Our target was a PH domain-containing protein from Winogradskyella: MYYVLTETQSFEIASEDLPEKMEWLEALEASRKVGDRWRMPNLPELELMYVLHQKAIGNFKNDTYLSSEGVNKYTNKSKSFISGTIYGSHSTKRPVPKEWVRLVRNI

Our starting binder was this nanobody: QVQLQESGGGLVQPGGSLRLSCAASGSISSFGLMGWYRQPPGKQREWVATIFQSGSTKYADSVKGRFAISRDNAKNTVYLQMNDLKPEDTAVYYCNAFDRGVFSWGQGTQVTVSS

Predicted complex (target, then binder):
């Protein structure tokens, strides 16, 4: 696992991603089932994780990662670990994209 | 670090069954999840099944209805019951576990399905 300790943030990062890419709601449910306060990261946490990835730290993939931040139950935000771009995904009637999940936990 | 040891692999005919075991050092009831993966010859490792701390299970589409993951907390062991085996199930099977932020991996056990 990895730890982040800054003046404003303190969290643990799991050593690897969850087993497979998931849709956002699926990922929220899977994260809850892990227990012990493990959760999906928020966007500020993902930003720090992206900085680690740019330094080849954390075993992240060059792919897109889900955040816990959502506008509604079908709309979420994710971050590309290729470009650093934050995307909003909207799914009303079409397949929701499947993206990676890296669990974090408060220290 | 959690130590994991797989067993139960072998050679079996198509349509046959095997049960894989994964013995863990430590109490598996506290692990966030445990799972099985497989690496077919010449292919990348792929996910097979997961059992969460909650007891919930998930399966890859290719094995749904044929494979079952379960655990015995008293024995600190996770199982993969594999039924109706097919040649495409031939692979090295790996167990993993998530404990306190760390995924740990076993050494693998070979399953060969051949007519």
């Amino acid at each position: 696992m990895y730890y982040v300790l800054t003046e404003t943030q303190s969290f643990e990062i799991a050593s690897e991603d969850l087993p497979e890419k998931m849709e956002w709601l699926e990922a929220l449910e899977a994260s809850r089932k892990v227990g012990d306060r493990w959760r999906m990261p928020n966007l500020p946490e993902l930003e720090l994780m992206y900085v680690l990835h740019q330094k080849a730290i954390g075993n992240f993939k060059n792919d897109t990662y889900l955040s816990s931040e959502g506008v509604n139950k079908y709309t979420n935000k994710s971050k590309s670990f290729i470009s650093g771009t934050i995307y909003g995904s909207h799914s009303t009637k079409r397949p929701v994209p499947k993206e990676w999940v890296r669990l974090v936990r408060n220290i | 670090q959690v130590q994991l040891q797989e067993s139960g692999g072998g050679l079996v005919q198509p349509g046959g069954s095997l049960r894989l075991s994964c013995a863990a050092s430590g109490s598996i009831s506290s692990f966030g999840l445990m799972g099985w993966y497989r690496q077919p010859p010449g292919k990348q490792r792929e996910w097979v099944a997961t059992i969460f701390q909650s007891g919930s299970t998930k399966y890859a589409d290719s094995v749904k209805g044929r494979f079952a993951i379960s655990r015995d907390n008293a024995k600190n062991t996770v199982y993969l019951q594999m039924n109706d085996l097919k040649p495409e199930d031939t692979a090295v099977y790996y167990c993993n576990a998530f404990d306190r932020g760390v995924f740990s991996w076993g050494q693998g056990t070979q399953v060969t399905v051949s007519s």

Residues are numbered sequentially along each chain, without an antibody numbering scheme. Every structure and outcome here is a model prediction, and experiments might show something different.

The site had a helical part, with target residues E26, A30, K33 and V34, and a loop part, including M1, A14 through E20, M22, W38 and L103. The binder's CDR2 lay against the helical part, its CDR3 reached the loops around S15, and its framework covered P19. Each round began from the baseline, meaning the best design up to that point.

## Round 1: F52M

We began with F52M in CDR2, where the phenylalanine rested on target A30, K33 and V34. Computed against the baseline, it was strongly negative for binding. No reliable pose emerged, suggesting that a flexible chain could not stand in for the flat ring.

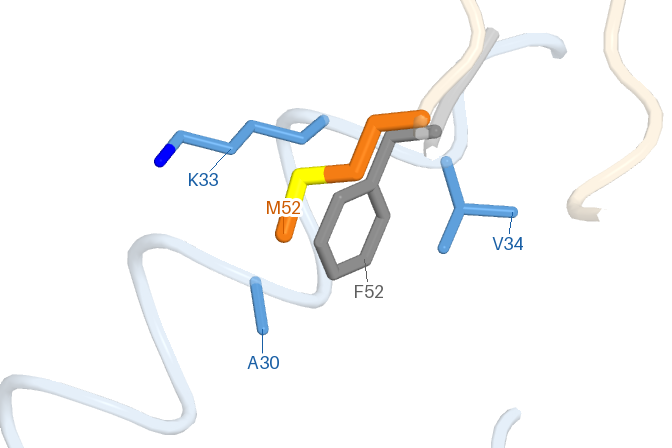
F52M overlaid on the earlier pose near target A30, K33 and V34, with the old side chain gray, the new one orange and target residues blue. In every panel, a dashed line is a polar contact in that particular model; the description keeps to bonds found in a majority of the models.

## Round 2: L33I

In CDR1, L33I replaced a leucine that grazed target L18 and V34. This likely made a much looser binder, and the model could not place it confidently. Isoleucine branches closer to the backbone, so shape may have mattered more than hydrophobicity.

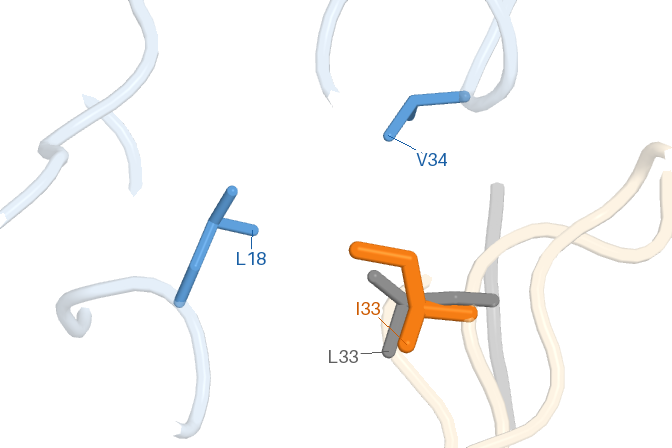
L33I near target L18 and V34.

## Round 3: V102P

V102P changed a CDR3 valine that leaned on target M1. It was likely a major setback, leaving the pose uncertain. Proline restricts the backbone and may have distorted the neighboring binder residues that hydrogen-bonded to target S15.

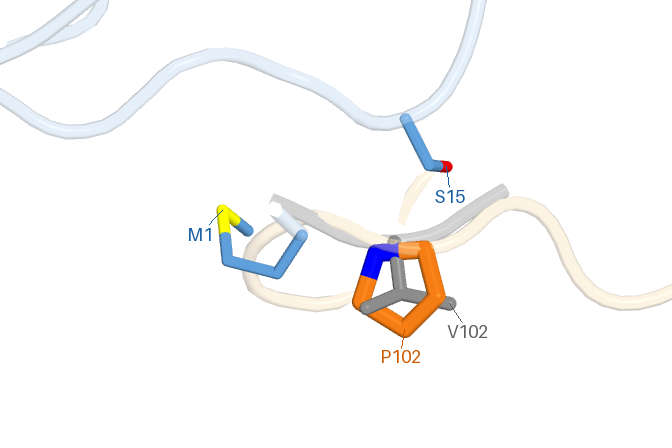
V102P near target M1 and S15.

## Round 4: G101T

One of those neighbors, G101, made a backbone-to-backbone hydrogen bond with target S15. Given G101T, the model expected greatly diminished binding and offered no dependable pose. That close approach perhaps left no room for a side chain.

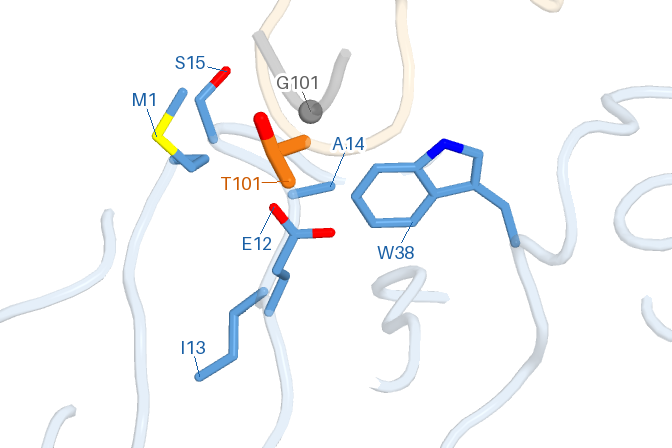
G101T overlaid on the earlier pose near target A14, S15 and W38.

## Round 5: S54D and K58R

In CDR2, S54 touched target K33, and K58 formed salt bridges with target E20 and E26. Together, S54D and K58R enhanced predicted affinity, and this became the baseline.

R58 kept the salt bridges and also packed against target M22. D54 stayed on target K33, which gained a hydrogen bond from binder S56. Arginine's broader tip and an acid near a lysine both plausibly helped, but we could not separate their effects.

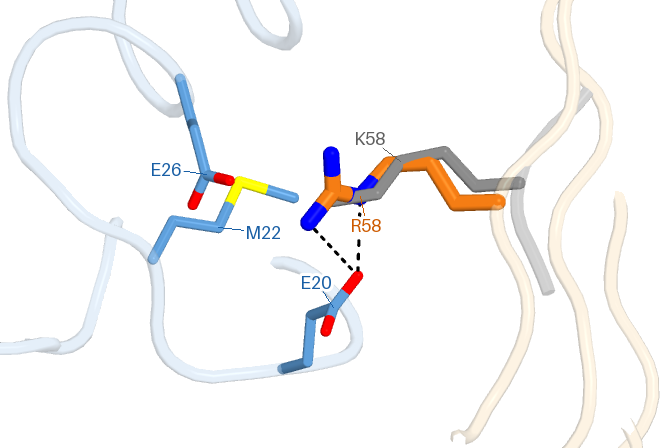
K58R near target E20, M22 and E26.

## Round 6: L33Y

L33Y put a ring where leucine had brushed target L18 and V34. The computed effect was negative for binding. Binder Y33 and Y37 picked up target P19, but binder W47 lost it, the S56 hydrogen bond disappeared, and R58 left target M22. The bulkier residue apparently shifted the interface.

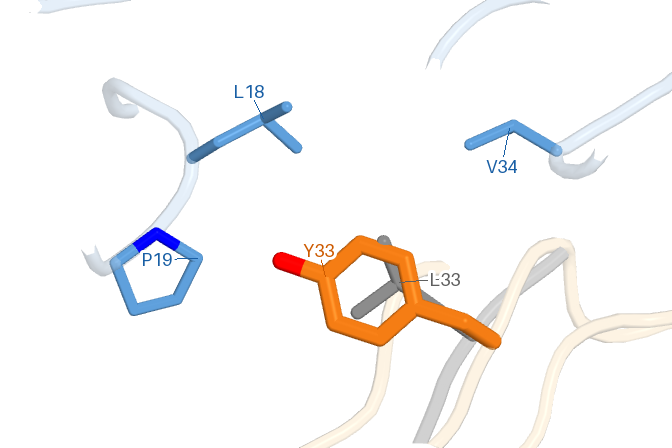
L33Y near target L18, P19 and V34.

## Round 7: F52K and G101N

F52K replaced the ring on target A30, K33 and V34, while G101N replaced the glycine bonded to target S15. The pair likely loosened binding considerably, and no convincing pose formed. Either could have been responsible, through a positive charge beside the target's lysine or crowding at the glycine position.

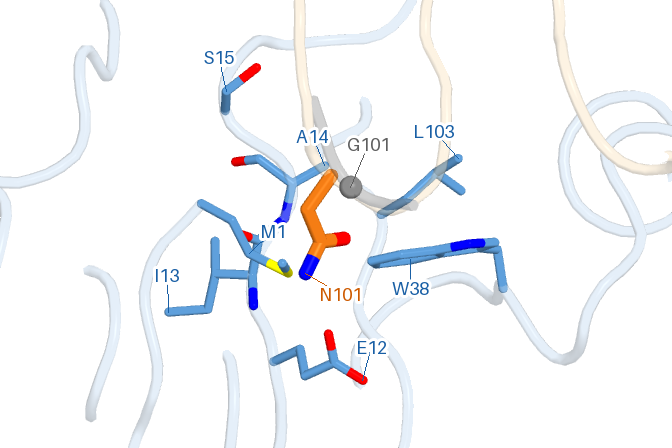
G101N overlaid on the earlier pose near target A14, S15 and W38.

## Round 8: G101V

G101V gave a hydrophobic side chain to that same partner of target S15. It was likely a severe setback, again without a trustworthy pose. Polar and nonpolar replacements had now both fared badly, pointing to glycine's small size or backbone freedom.

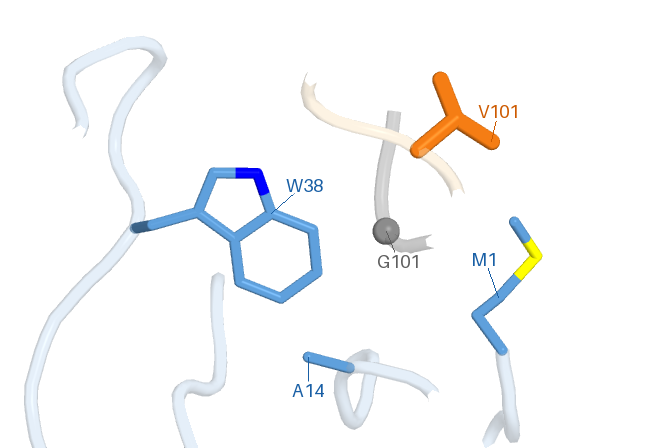
G101V near target M1, A14 and W38.

## Round 9: D99Y

D99Y changed a CDR3 aspartate with no lasting target contact. Here the model expected improved binding, and we carried the replacement forward.

The tyrosine made no lasting contact either, and binder F98 lost target L103, so the contacts did not explain the gain. An effect on loop shape or charge was possible.

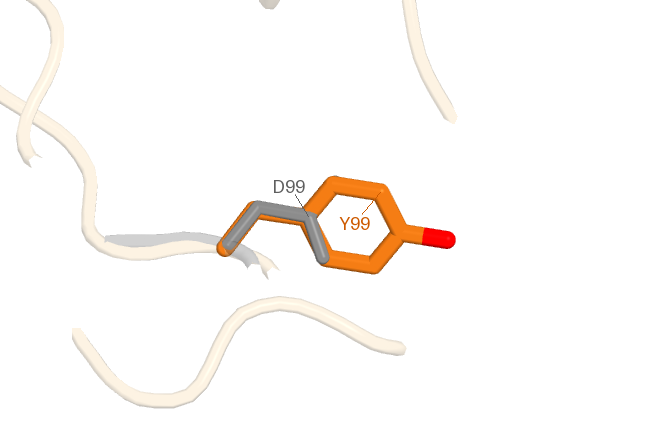
D99Y, with no target residue close enough to be drawn.

## Round 10: G32P and V102F

In this baseline, CDR1's G32 skimmed target K33 and V34, and V102 only brushed target M1 and S15. G32P with V102F sharply reduced predicted affinity.

P32 packed on target V34 and F102 on target M1, but binder D54 and S56 lost their packing against target K33. The new contacts may have come at CDR2's expense.

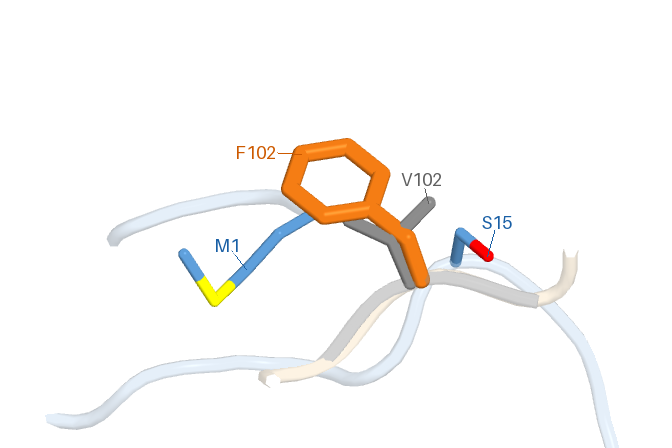
V102F near target M1 and S15.

## Round 11: L33A

L33A trimmed the leucine, by now lightly touching target L18, P19 and V34. The computed result was strongly negative for binding.

Alanine made no persistent contact, and binder W105 stopped packing on target E16, although F98 regained target L103. Leucine seemed to fill a space that smaller, larger and differently branched residues all fitted poorly.

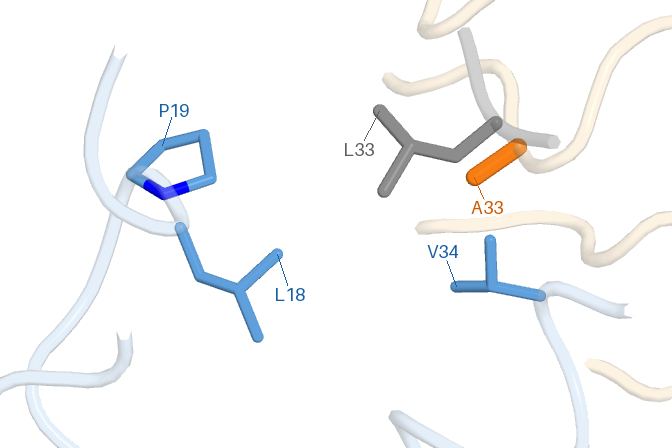
L33A near target L18, P19 and V34.

## Round 12: G32F and D54I

G32F enlarged the glycine beside target K33 and V34, while D54I replaced the acid resting on that same lysine. This likely made a far looser binder, with no settled pose. Crowding or lost charge complementarity could each have contributed.

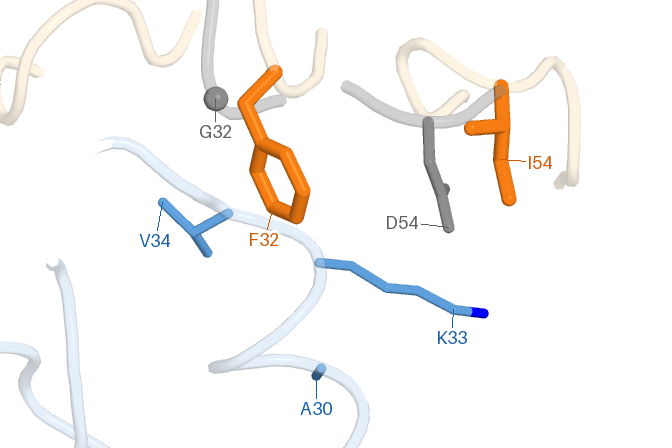
G32F and D54I near target A30, K33 and V34.

## Round 13: G32F

We then took G32F alone, at the glycine skimming target K33 and V34. It was likely a large setback, and the pose was again unresolved. The ring was therefore enough to do the damage, probably through crowding, and D54I's own effect remained unknown.

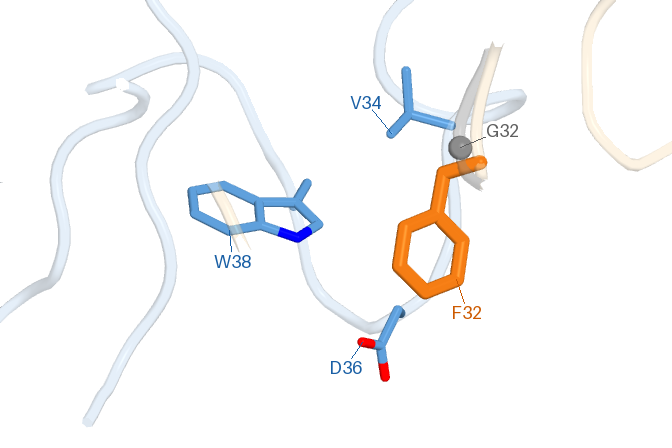
G32F near target V34, D36 and W38.

## Round 14: L33I and F98D

L33I changed the leucine near target L18, P19 and V34, and F98D changed a CDR3 ring lying on target A14, V34 and W38. The model expected much weaker binding and found no credible pose. A charge would probably suit that hydrophobic patch poorly, but L33I had already been damaging alone.

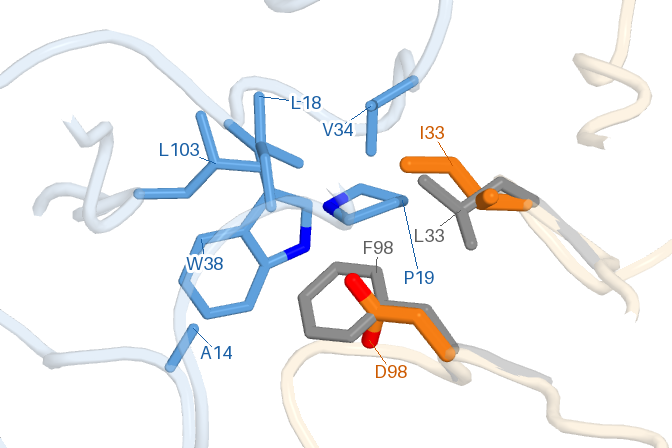
F98D and L33I overlaid on the earlier pose near target L18, P19, V34 and W38.

## Round 15: G32I

G32I placed a branched side chain at the glycine next to target K33 and V34. It greatly reduced predicted affinity, and no pose held up. As with the other replacements here, space or backbone flexibility may have been limiting.

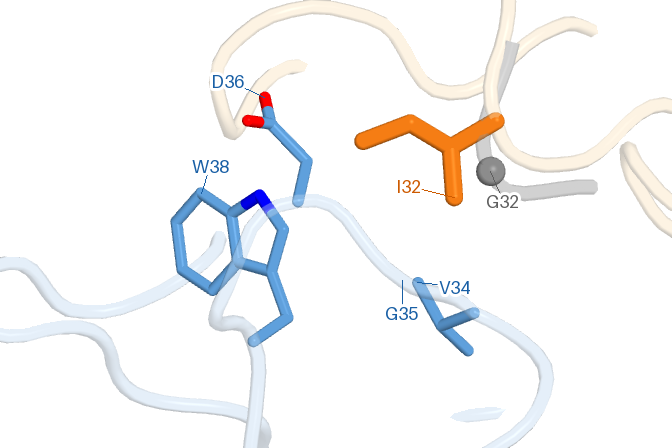
G32I near target V34, G35, D36 and W38.

## Round 16: F98L and R100M

In CDR3, F98 covered target A14, V34 and W38, while R100 grazed target M1 and W38. F98L with R100M was computed to be strongly negative for binding.

L98 only brushed target V34 and L103, and M100 made glancing contacts with target M1, E12, W38 and R105. Weaker packing at binder position 98 was a plausible cause, though losing the arginine could also have mattered.

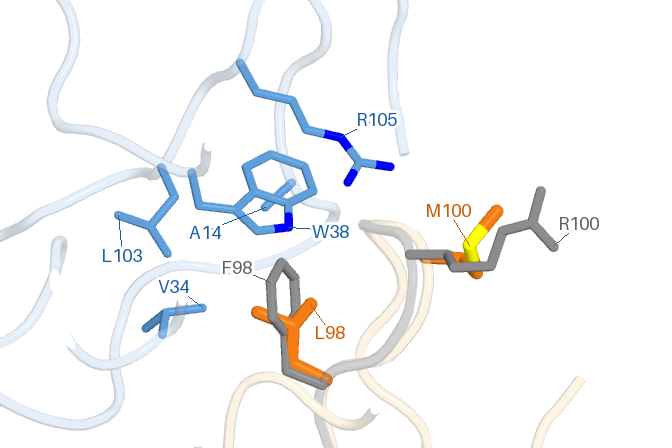
F98L and R100M near target A14, V34, W38, L103 and R105.

## Round 17: F52Y and F98M

F52Y altered the ring on target A30, K33 and V34, and F98M replaced the ring on target A14, V34 and W38. Together they likely made a tighter binder, and we kept both.

Y52 preserved the ring's contacts, while M98 held target V34 and W38 but gave up A14. Binder L33 and T50 now packed on target P19, and binder Q53 gained a backbone hydrogen bond with target K33. The binder may have settled more closely, though neither replacement could be credited alone.

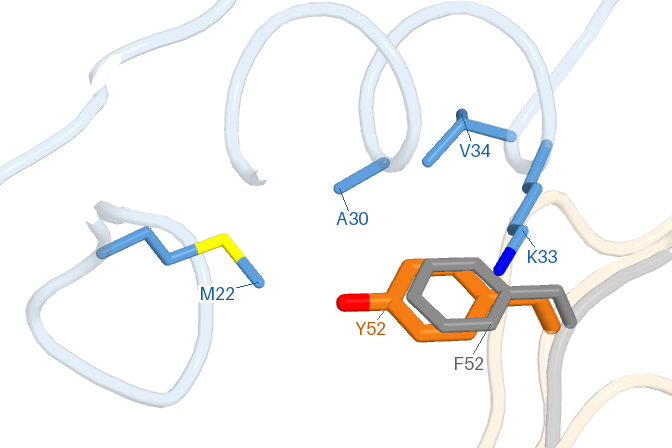
F52Y near target M22, A30, K33 and V34.

## What the predictions favored

The best design overall carried F52Y, S54D, K58R, F98M and D99Y. It had a confidently modelled interface and far better predicted binding than the start.

Its sequence was: QVQLQESGGGLVQPGGSLRLSCAASGSISSFGLMGWYRQPPGKQREWVATIYQDGSTRYADSVKGRFAISRDNAKNTVYLQMNDLKPEDTAVYYCNAMYRGVFSWGQGTQVTVSS

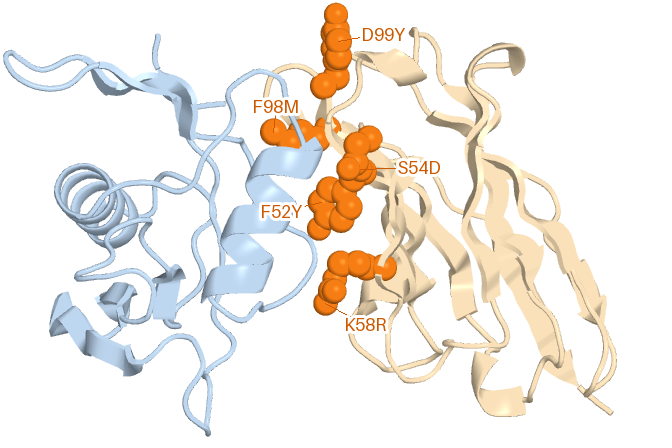
The final complex, with the target pale blue, the binder pale orange and the side chains changed from the start as orange spheres.

Against target A30, K33 and V34, the predictions favored an aromatic ring at binder position 52. They favored aspartate at 54 together with arginine at 58, which paired with target E20 and E26. Target V34 and W38 suited a hydrophobic residue at binder 98, either phenylalanine or, alongside Y52, methionine. Tyrosine was preferred at 99 without a contact to explain it.

Binder L33, W47 and T50 covered target P19, while binder G101, F103 and W105 supplied hydrogen bonds to target S15 and E16. The predictions argued against adding side chains at binder G32 or G101, resizing or reshaping L33, removing the ring at 52, or placing proline at 102. For this target, they favored keeping those apparently tight spots intact and refining the packing and charge around them.